Design review of a minibinder against integration host factor subunit beta

A glutamate jutted from a largely nonpolar stretch of helix at the site on bacterial integration host factor subunit beta, a DNA-bending protein. Leucine, valine and alanine surrounded it, and a glycine and a phenylalanine lay farther along the helix.

Target sequence: MTKADIIDVIATATGLTKVETEAVVDGFISTVINALKEGKSIEIRGFGSFKVKKRKGRVARNPRTGDRVLVDEHFVPYFKVSKELKNSVNANLSAAMPSAPPPLDQLKTEELGGEKGAAQDNQRKLDSTE

Starting binder, 73 residues: HESLMSIRIRALEKASARGNVMLAEIIIYVIVNEAKYREPATRDHKRRLLRVLEQMPGLDPKVRQLGIRLINQ

Modelled complex:
């Protein structure tokens, strides 16, 4: 799935034009980039956070030669997934696994883990259909 | 000729009209960041943003506050 595909999906789902959708998508990407370049974070509730962490400098060994190598401190942008997103992904993929245990008439309590709702909020405590 | 800020404000108004809170929040982040780094919001942009903030009670308080701070600049 490409950026152009994402723009098409969003425009269709929202009723925005492609021009409007592209302006928003590009603006979001630029917003994340600018925040990270300043060492700031962006939190999106129910999704995750874009963050920067600092890696300390160290002296290491080249495993091929044994030579000492200086690895300078640097910054690493990363995405910290929310618990909601992690749980949602695992609930869906675990339910689809073909190597699931024998059907002991479906461990009833575990069937309650398939959750959804309007947006990815934590209010999906009850197992409900969309 | 329409500026990117004007396009984004129009997109925000459409998201508001459809009750699409998540899309509205993303667009507000975009508008606030662009006003800071690239294109200042005009008085008209701020007026339209305020109207959206008043119409959408479900916005994350942090996002609402960012919008209010832009309006008051």
């Amino acid at each position: 799935m490409t950026k152009a595909d994402i723009i098409d999906v969003i425009a269709t789902a929202t009723g925005l034009t492609k021009v409007e959708t592209e302006a928003v998508v590009d603006g979001f990407i630029s917003t994340v980039i600018n925040a990270l370049k300043e060492g700031k974070s962006i939190e999106i509730r129910g999704f995750g956070s874009f963050k920067v962490k600092k890696r300390k400098g160290r002296v290491a060994r080249n495993p091929r030669t044994g030579d000492r190598v200086l690895v300078d401190e640097h910054f690493v942008p990363y995405f910290k997934v929310s618990k909601e997103l992690k749980n949602s992904v695992n609930a869906n993929l675990s339910a689809a696994m073909p190597s699931a245990p024998p059907p002991l008439d479906q461990l009833k309590t575990e069937e309650l883990g398939g959750e959804k709702g309007a947006a990815q909020d934590n209010q999906r405590k009850l197992d409900s259909t969309e | 000729h329409e500026s990117l800020m004007s396009i984004r404000i129009r997109a925000l108004e459409k998201a508001s009209a459809r009750g699409n809170v998540m899309l509205a929040e993303i667009i507000i982040y975009v508008i606030v960041n662009e006003a800071k780094y690239r294109e200042p919001a005009t008085r008209d942009h701020k007026r339209r943003l305020l109207r959206v903030l008043e119409q959408m009670p479900g916005l994350d308080p942090k996002v609402r506050q960012l919008g209010i701070r832009l309006i008051n600049q």

All structures and binding outcomes described here were computed, and none came from an experiment.

The starting binder met the target with two helices. The first placed I7 and A11 among target L16, V19 and E20, while binder R10 and K14 formed salt bridges with E20, the protruding glutamate. The second ran along the target from T14 past F28 to E38. Each step applied one or more mutations to the template, meaning the best design up to that point.

The first step was I27->W, in the binder's second helix, where isoleucine had rested against target V24. The variant ranked far lower than the template and was dropped. It could not be placed reliably on the target, so its new contacts were unknown. The indole was probably too bulky for the space between the helices.

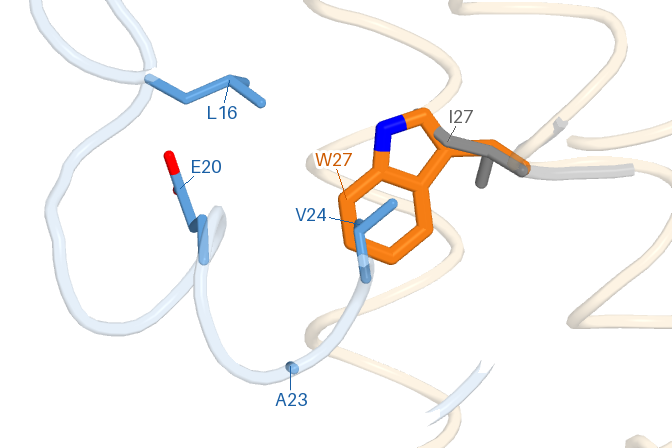
I27->W overlaid on the template's pose, with the old side chain in gray, the new one in orange, and target L16, E20, A23 and V24 in blue. Here and below, any dashes link polar atoms that lie close in one sampled model; the text follows the consensus of the predictions, so the two can differ.

V30->S + Y37->K altered the same helix. V30 had covered target G27 and F28, while Y37 had lain against target N34 and hydrogen-bonded to E38. Predicted binding was greatly reduced, and no dependable complex emerged. Serine may have covered the exposed glycine poorly, or the tyrosine contacts may have been missed, but the pair could not separate these explanations.

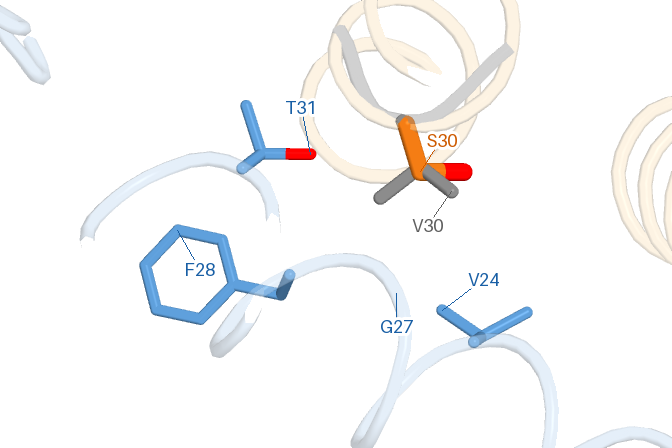
V30->S superimposed on the template's pose beside target V24, G27, F28 and T31.

In A11->Q + Y29->P, the first-helix alanine had touched target L16, and the second-helix tyrosine had only grazed target T31 and E43. The pair came out far behind in the prediction, with its placement uncertain. Proline interrupts a helix's backbone hydrogen bonds and glutamine needs more room than alanine, so either could have been responsible.

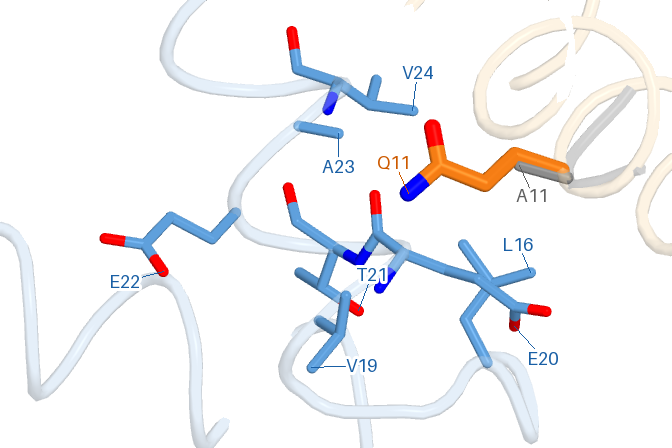
A11->Q laid over the template's pose, with target residues including L16, E20 and V24.

Next came I26->N + N33->V, both in the second helix. I26 had leaned on target F28, and N33 on target T31. This variant was expected to be a much weaker binder, and its position on the target was unresolved. A polar amide facing phenylalanine was a plausible cost, although the valine, which is less suited to helices than many nonpolar residues, could also have contributed.

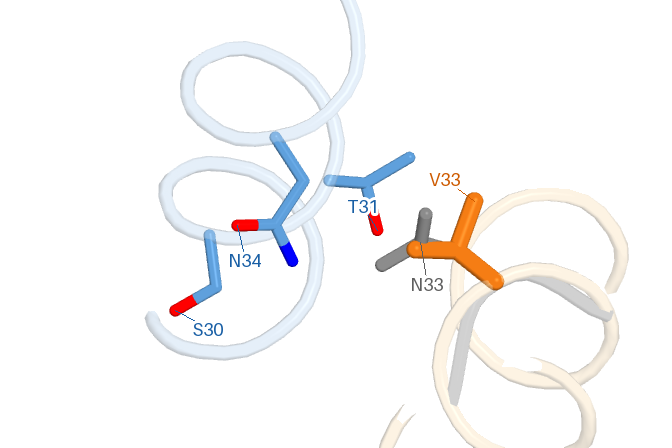
N33->V in the template's pose near target S30, T31 and N34.

I7->R replaced a first-helix isoleucine that had nestled against target V19 and E20. The modelled interaction got far weaker, leaving no trustworthy arrangement to inspect. Although arginine could in principle pair with that glutamate, the result suggested that a compact nonpolar contact mattered more here.

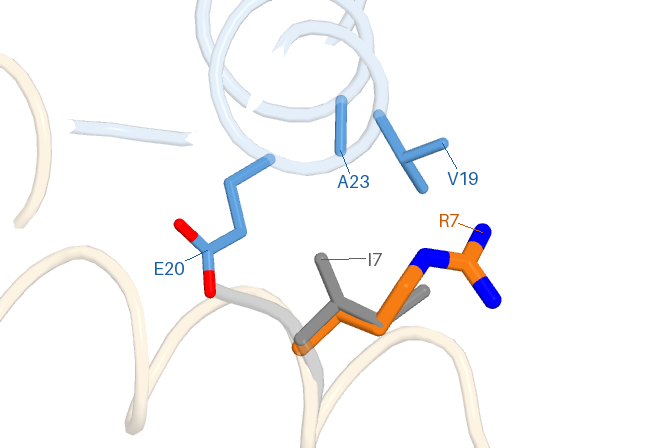
I7->R overlaid on the template's pose with target V19, E20 and A23.

A11->I enlarged the first-helix alanine next to target L16. The design ranked lower and was not kept. Isoleucine reached target L16, E20 and V24, and binder M22, E25 and Y29 gained contacts with target I44, R45 and I42, respectively. However, close packing was lost between binder R8 and target A23, binder K14 and target E20, and binder L23 and target T14. The larger residue seemed to shift the binder at its neighbours' expense.

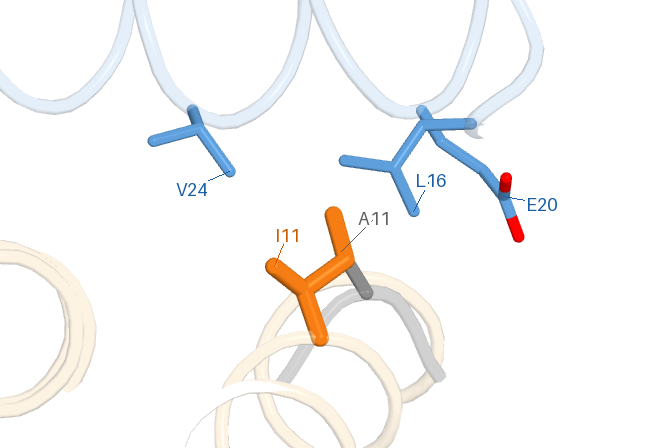
A11->I with target L16, E20 and V24.

V30->N + Y37->F changed the valine over target G27 and F28 and the tyrosine beside target N34 and E38. Predicted binding fell sharply, and the complex was too uncertain to interpret. Phenylalanine retained the ring but lacked the hydroxyl for a hydrogen bond, while asparagine brought polarity to a nonpolar patch. Either change might have hurt.

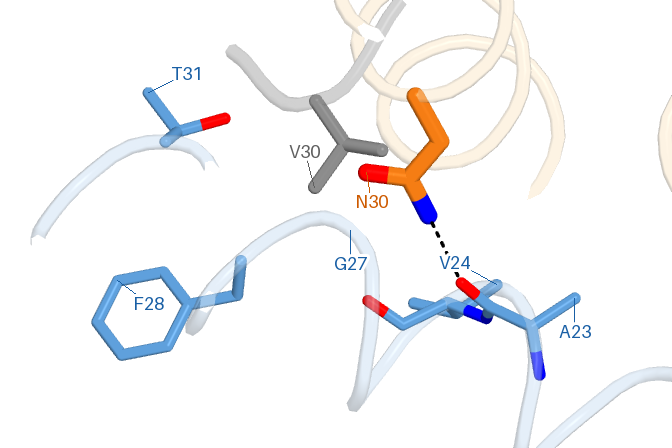
V30->N with target A23, V24, G27, F28 and T31.

P40->K + G58->A involved two binder loop positions. P40 had made no lasting contact with the target, and G58 had just brushed target R45. The pair came out ahead in the prediction and became the template. The backbone of A58 now hydrogen-bonded to R45, while the new lysine had no consistent partner. Binder E25 also gained a salt bridge to R45, and binder Y29 settled against target I42. Alanine may have steadied the loop, though its effect was not isolated.

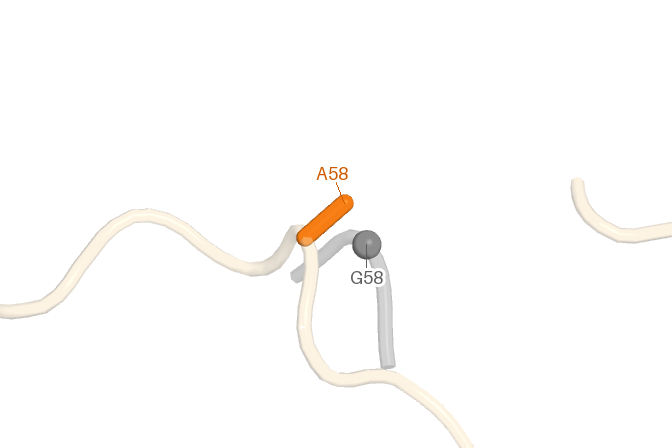
G58->A, with no target residue near enough to be drawn.

With I7->S + E25->W, the binder gave up the isoleucine against target V19 and E20 and the second-helix glutamate paired with target R45. The variant ranked far below the new template and had no reliable bound position. Serine probably left the valine poorly covered, and tryptophan may have crowded the target's loop.

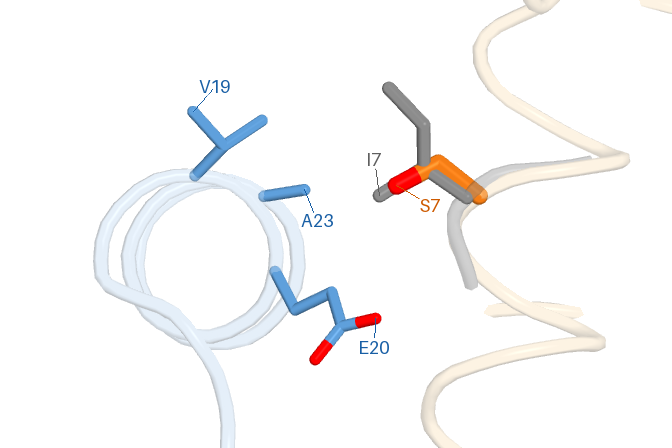
I7->S superimposed on the template's pose beside target V19, E20 and A23.

L4->I + A58->S combined a first-helix position that had skimmed target A23 with the loop alanine bonded to target R45. Predicted binding was reduced, so the template stayed. I4 remained marginal to the interface, S58 kept no steady contact, and binder E25 lost its salt bridge to R45. These losses hinted at a changed loop position, without excluding a role for I4.

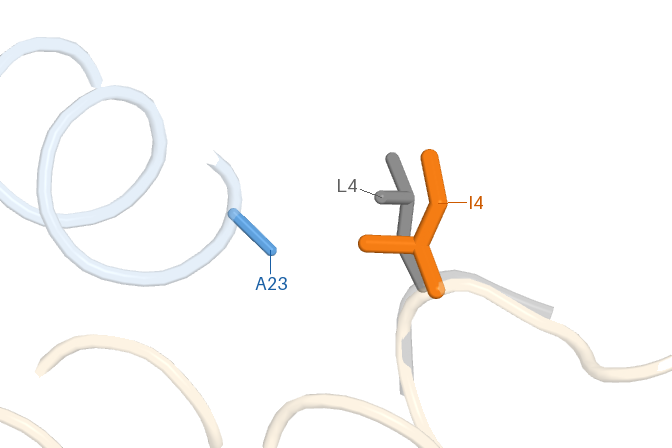
L4->I beside target A23.

R8->K exchanged one positive residue for another in the first helix. Arginine had lain against target A23 and hydrogen-bonded to its backbone. The modelled interaction got stronger, and the mutation was carried forward. Lysine kept the contact with A23 but lacked the hydrogen bond, so the contacts did not explain the gain.

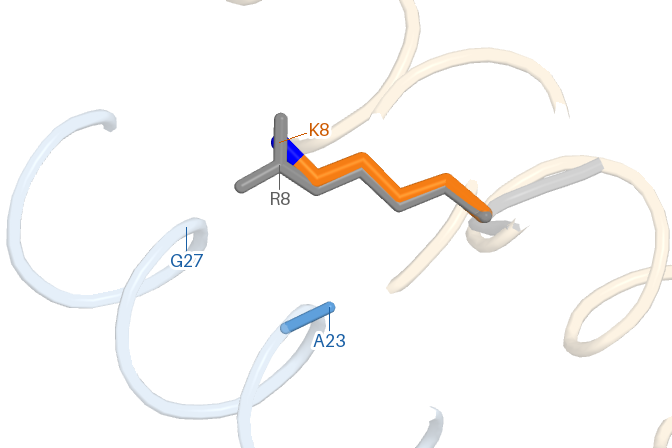
R8->K with target A23 and G27.

A11->Y + I26->L altered the alanine facing target L16 and the isoleucine facing target F28. The design came out far behind in the prediction and could not be positioned with confidence. Crowding by tyrosine would fit the earlier result with isoleucine at binder position 11, although leucine's different branching might also have mattered.

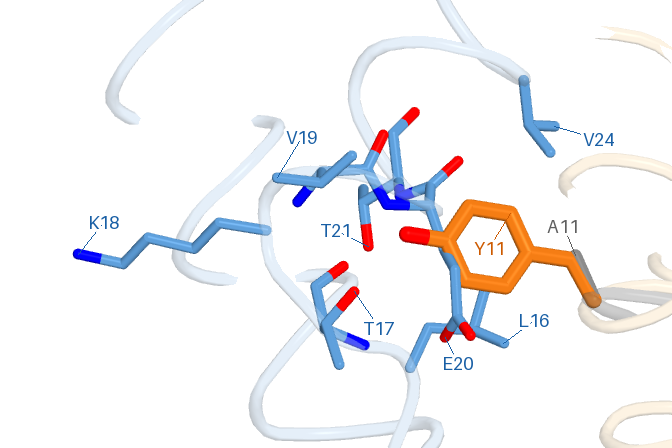
A11->Y laid over the template's pose, with target residues including L16, V19, E20 and V24.

E25->D + K36->Q changed two charged residues of the second helix. E25 had paired with target R45, and K36 had formed a salt bridge with target E38 while sitting near the like charge of target K40. Predicted binding was improved, and this became the template. Both salt bridges gave way to glancing contacts, while binder M22 gained packing against target G46 and binder I26 against target I44. Closer packing or relief of repulsion may have outweighed the lost charge pairs, but neither mutation could be credited alone.

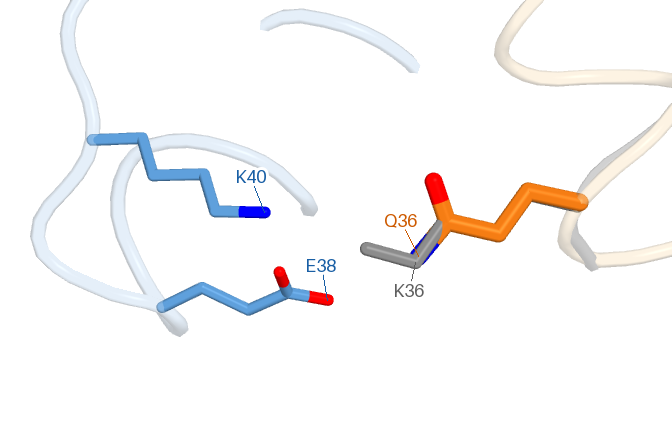
K36->Q with target E38 and K40.

K8->P replaced the first-helix lysine resting on target A23. The variant ranked far lower. Proline held no steady contact, and several others were lost: packing of binder R10 on target E20, packing of binder L23 on target T14, and the hydrogen bond from binder N33 to target N34. Binder E34 gained hydrogen bonds to target S30 and T31. Proline probably distorted the helix and displaced the interface.

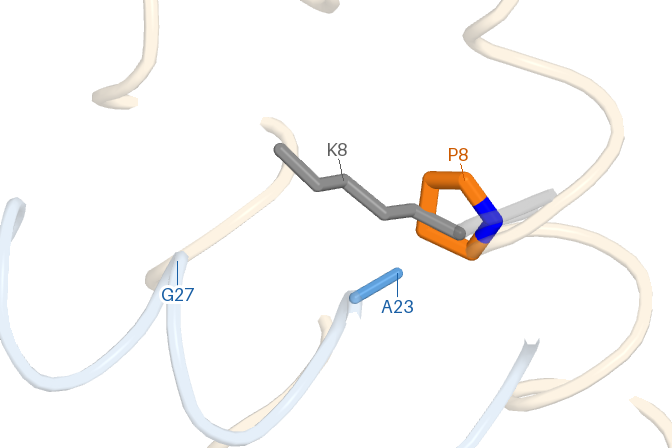
K8->P with target A23 and G27.

L59->E put an acid at a binder loop position that had lightly touched target R45. The result was expected to be a much weaker binder. Glutamate found no stable partner despite the nearby arginine. Binder M22 and I26 lost their respective contacts with target G46 and I44, and binder Y29 lost its hydrogen bond to the backbone of target E43. Leucine may have supported the binder's own fold beneath this edge of the interface.

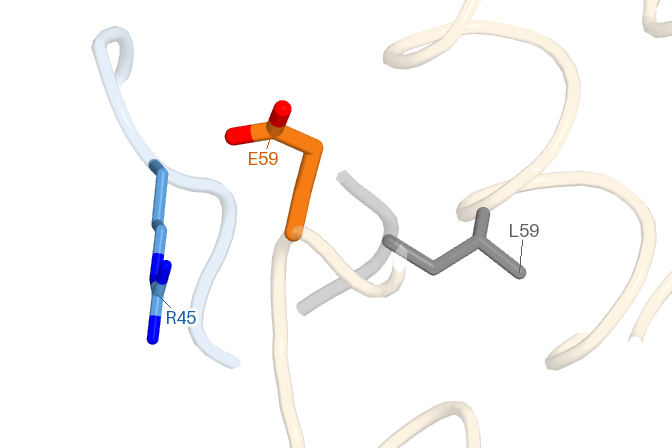
L59->E beside target R45.

In N33->S + K62->E, the second-helix asparagine had touched target T31 and hydrogen-bonded to N34, and the fourth-helix lysine had formed a salt bridge with target E43. The modelled interaction became much weaker. Serine still touched T31 and now hydrogen-bonded to it, but E62 faced the like charge of E43. Binder M22 lost its packing against target I44 and G46, as did binder I26 against target F28. Repulsion was a likely contributor, though the serine's share was unknown.

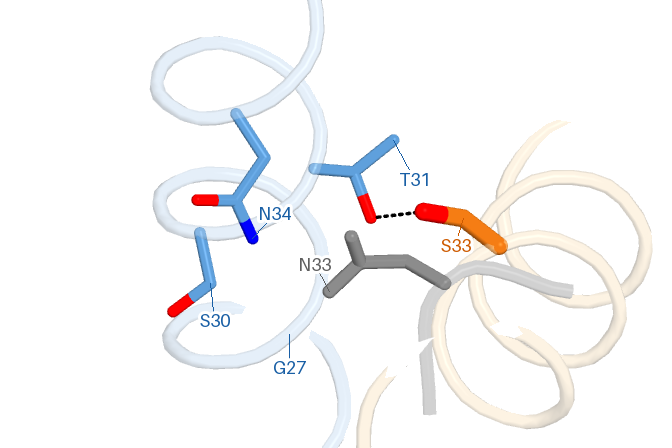
N33->S with target G27, S30, T31 and N34.

Y29->R replaced the second-helix tyrosine, which by then lay across target I42 and I44 and hydrogen-bonded to the backbone of E43. Predicted binding was greatly reduced, with no credible bound arrangement. Arginine probably could not reproduce the ring's broad nonpolar contact with the isoleucines of that strand.

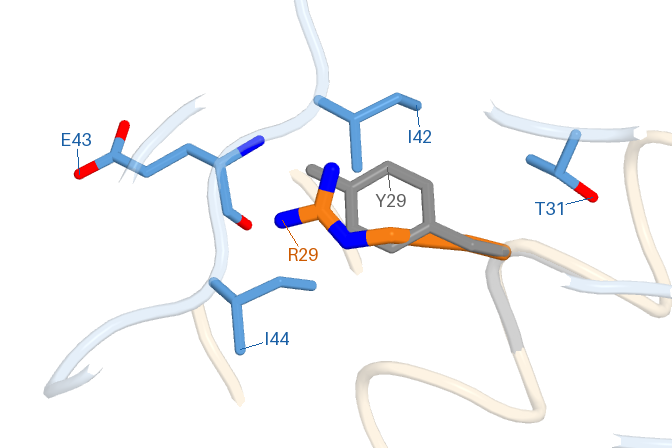
Y29->R overlaid on the template's pose with target T31, I42, E43 and I44.

The best design overall carried R8->K + E25->D + K36->Q + P40->K + G58->A. It ranked far higher than the starting binder, and its interface was predicted with confidence.

Final binder: HESLMSIKIRALEKASARGNVMLADIIIYVIVNEAQYREKATRDHKRRLLRVLEQMPALDPKVRQLGIRLINQ

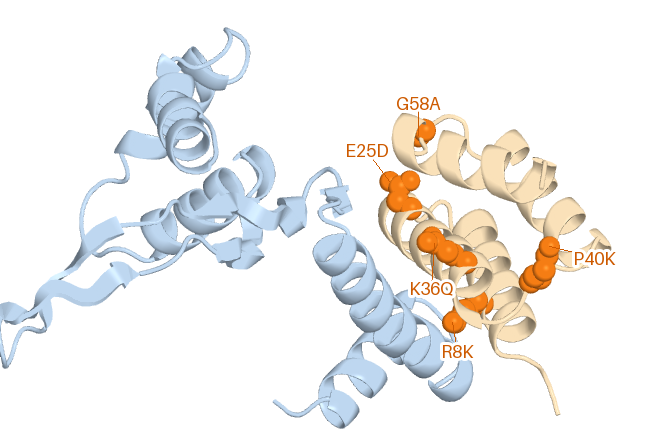
The whole final complex, with the target in pale blue, the binder in pale orange, and side chains that differ from the start as orange spheres.

For this target, the predictions favored a closely fitted nonpolar face along the target helix: binder I7 against V19, a small A11 against L16, I27 against V24, and I26 and V30 around G27 and F28. Single mutations supported the choices at positions 7, 11 and 27, whereas the evidence at 26 and 30 came only from pairs. Around that face, binder R10 and K14 supplied positive charge to target E20, though neither was varied. Binder N33 and Y37, changed only in pairs, offered hydrogen bonds to target N34 and E38.

At the target's strand and loop from I42 to G46, the favored design had aromatic Y29 and nonpolar M22, with A58 and D60 meeting target R45 and positive K62 opposite target E43. The predictions also preferred lysine to arginine at binder position 8 and leucine to glutamate at 59, and they did not require salt bridges from 25 or 36. They disfavored extra bulk at 11 or 27 and proline in the contacting helices, along with variants that put polar residues into the nonpolar face or an acid at binder position 62.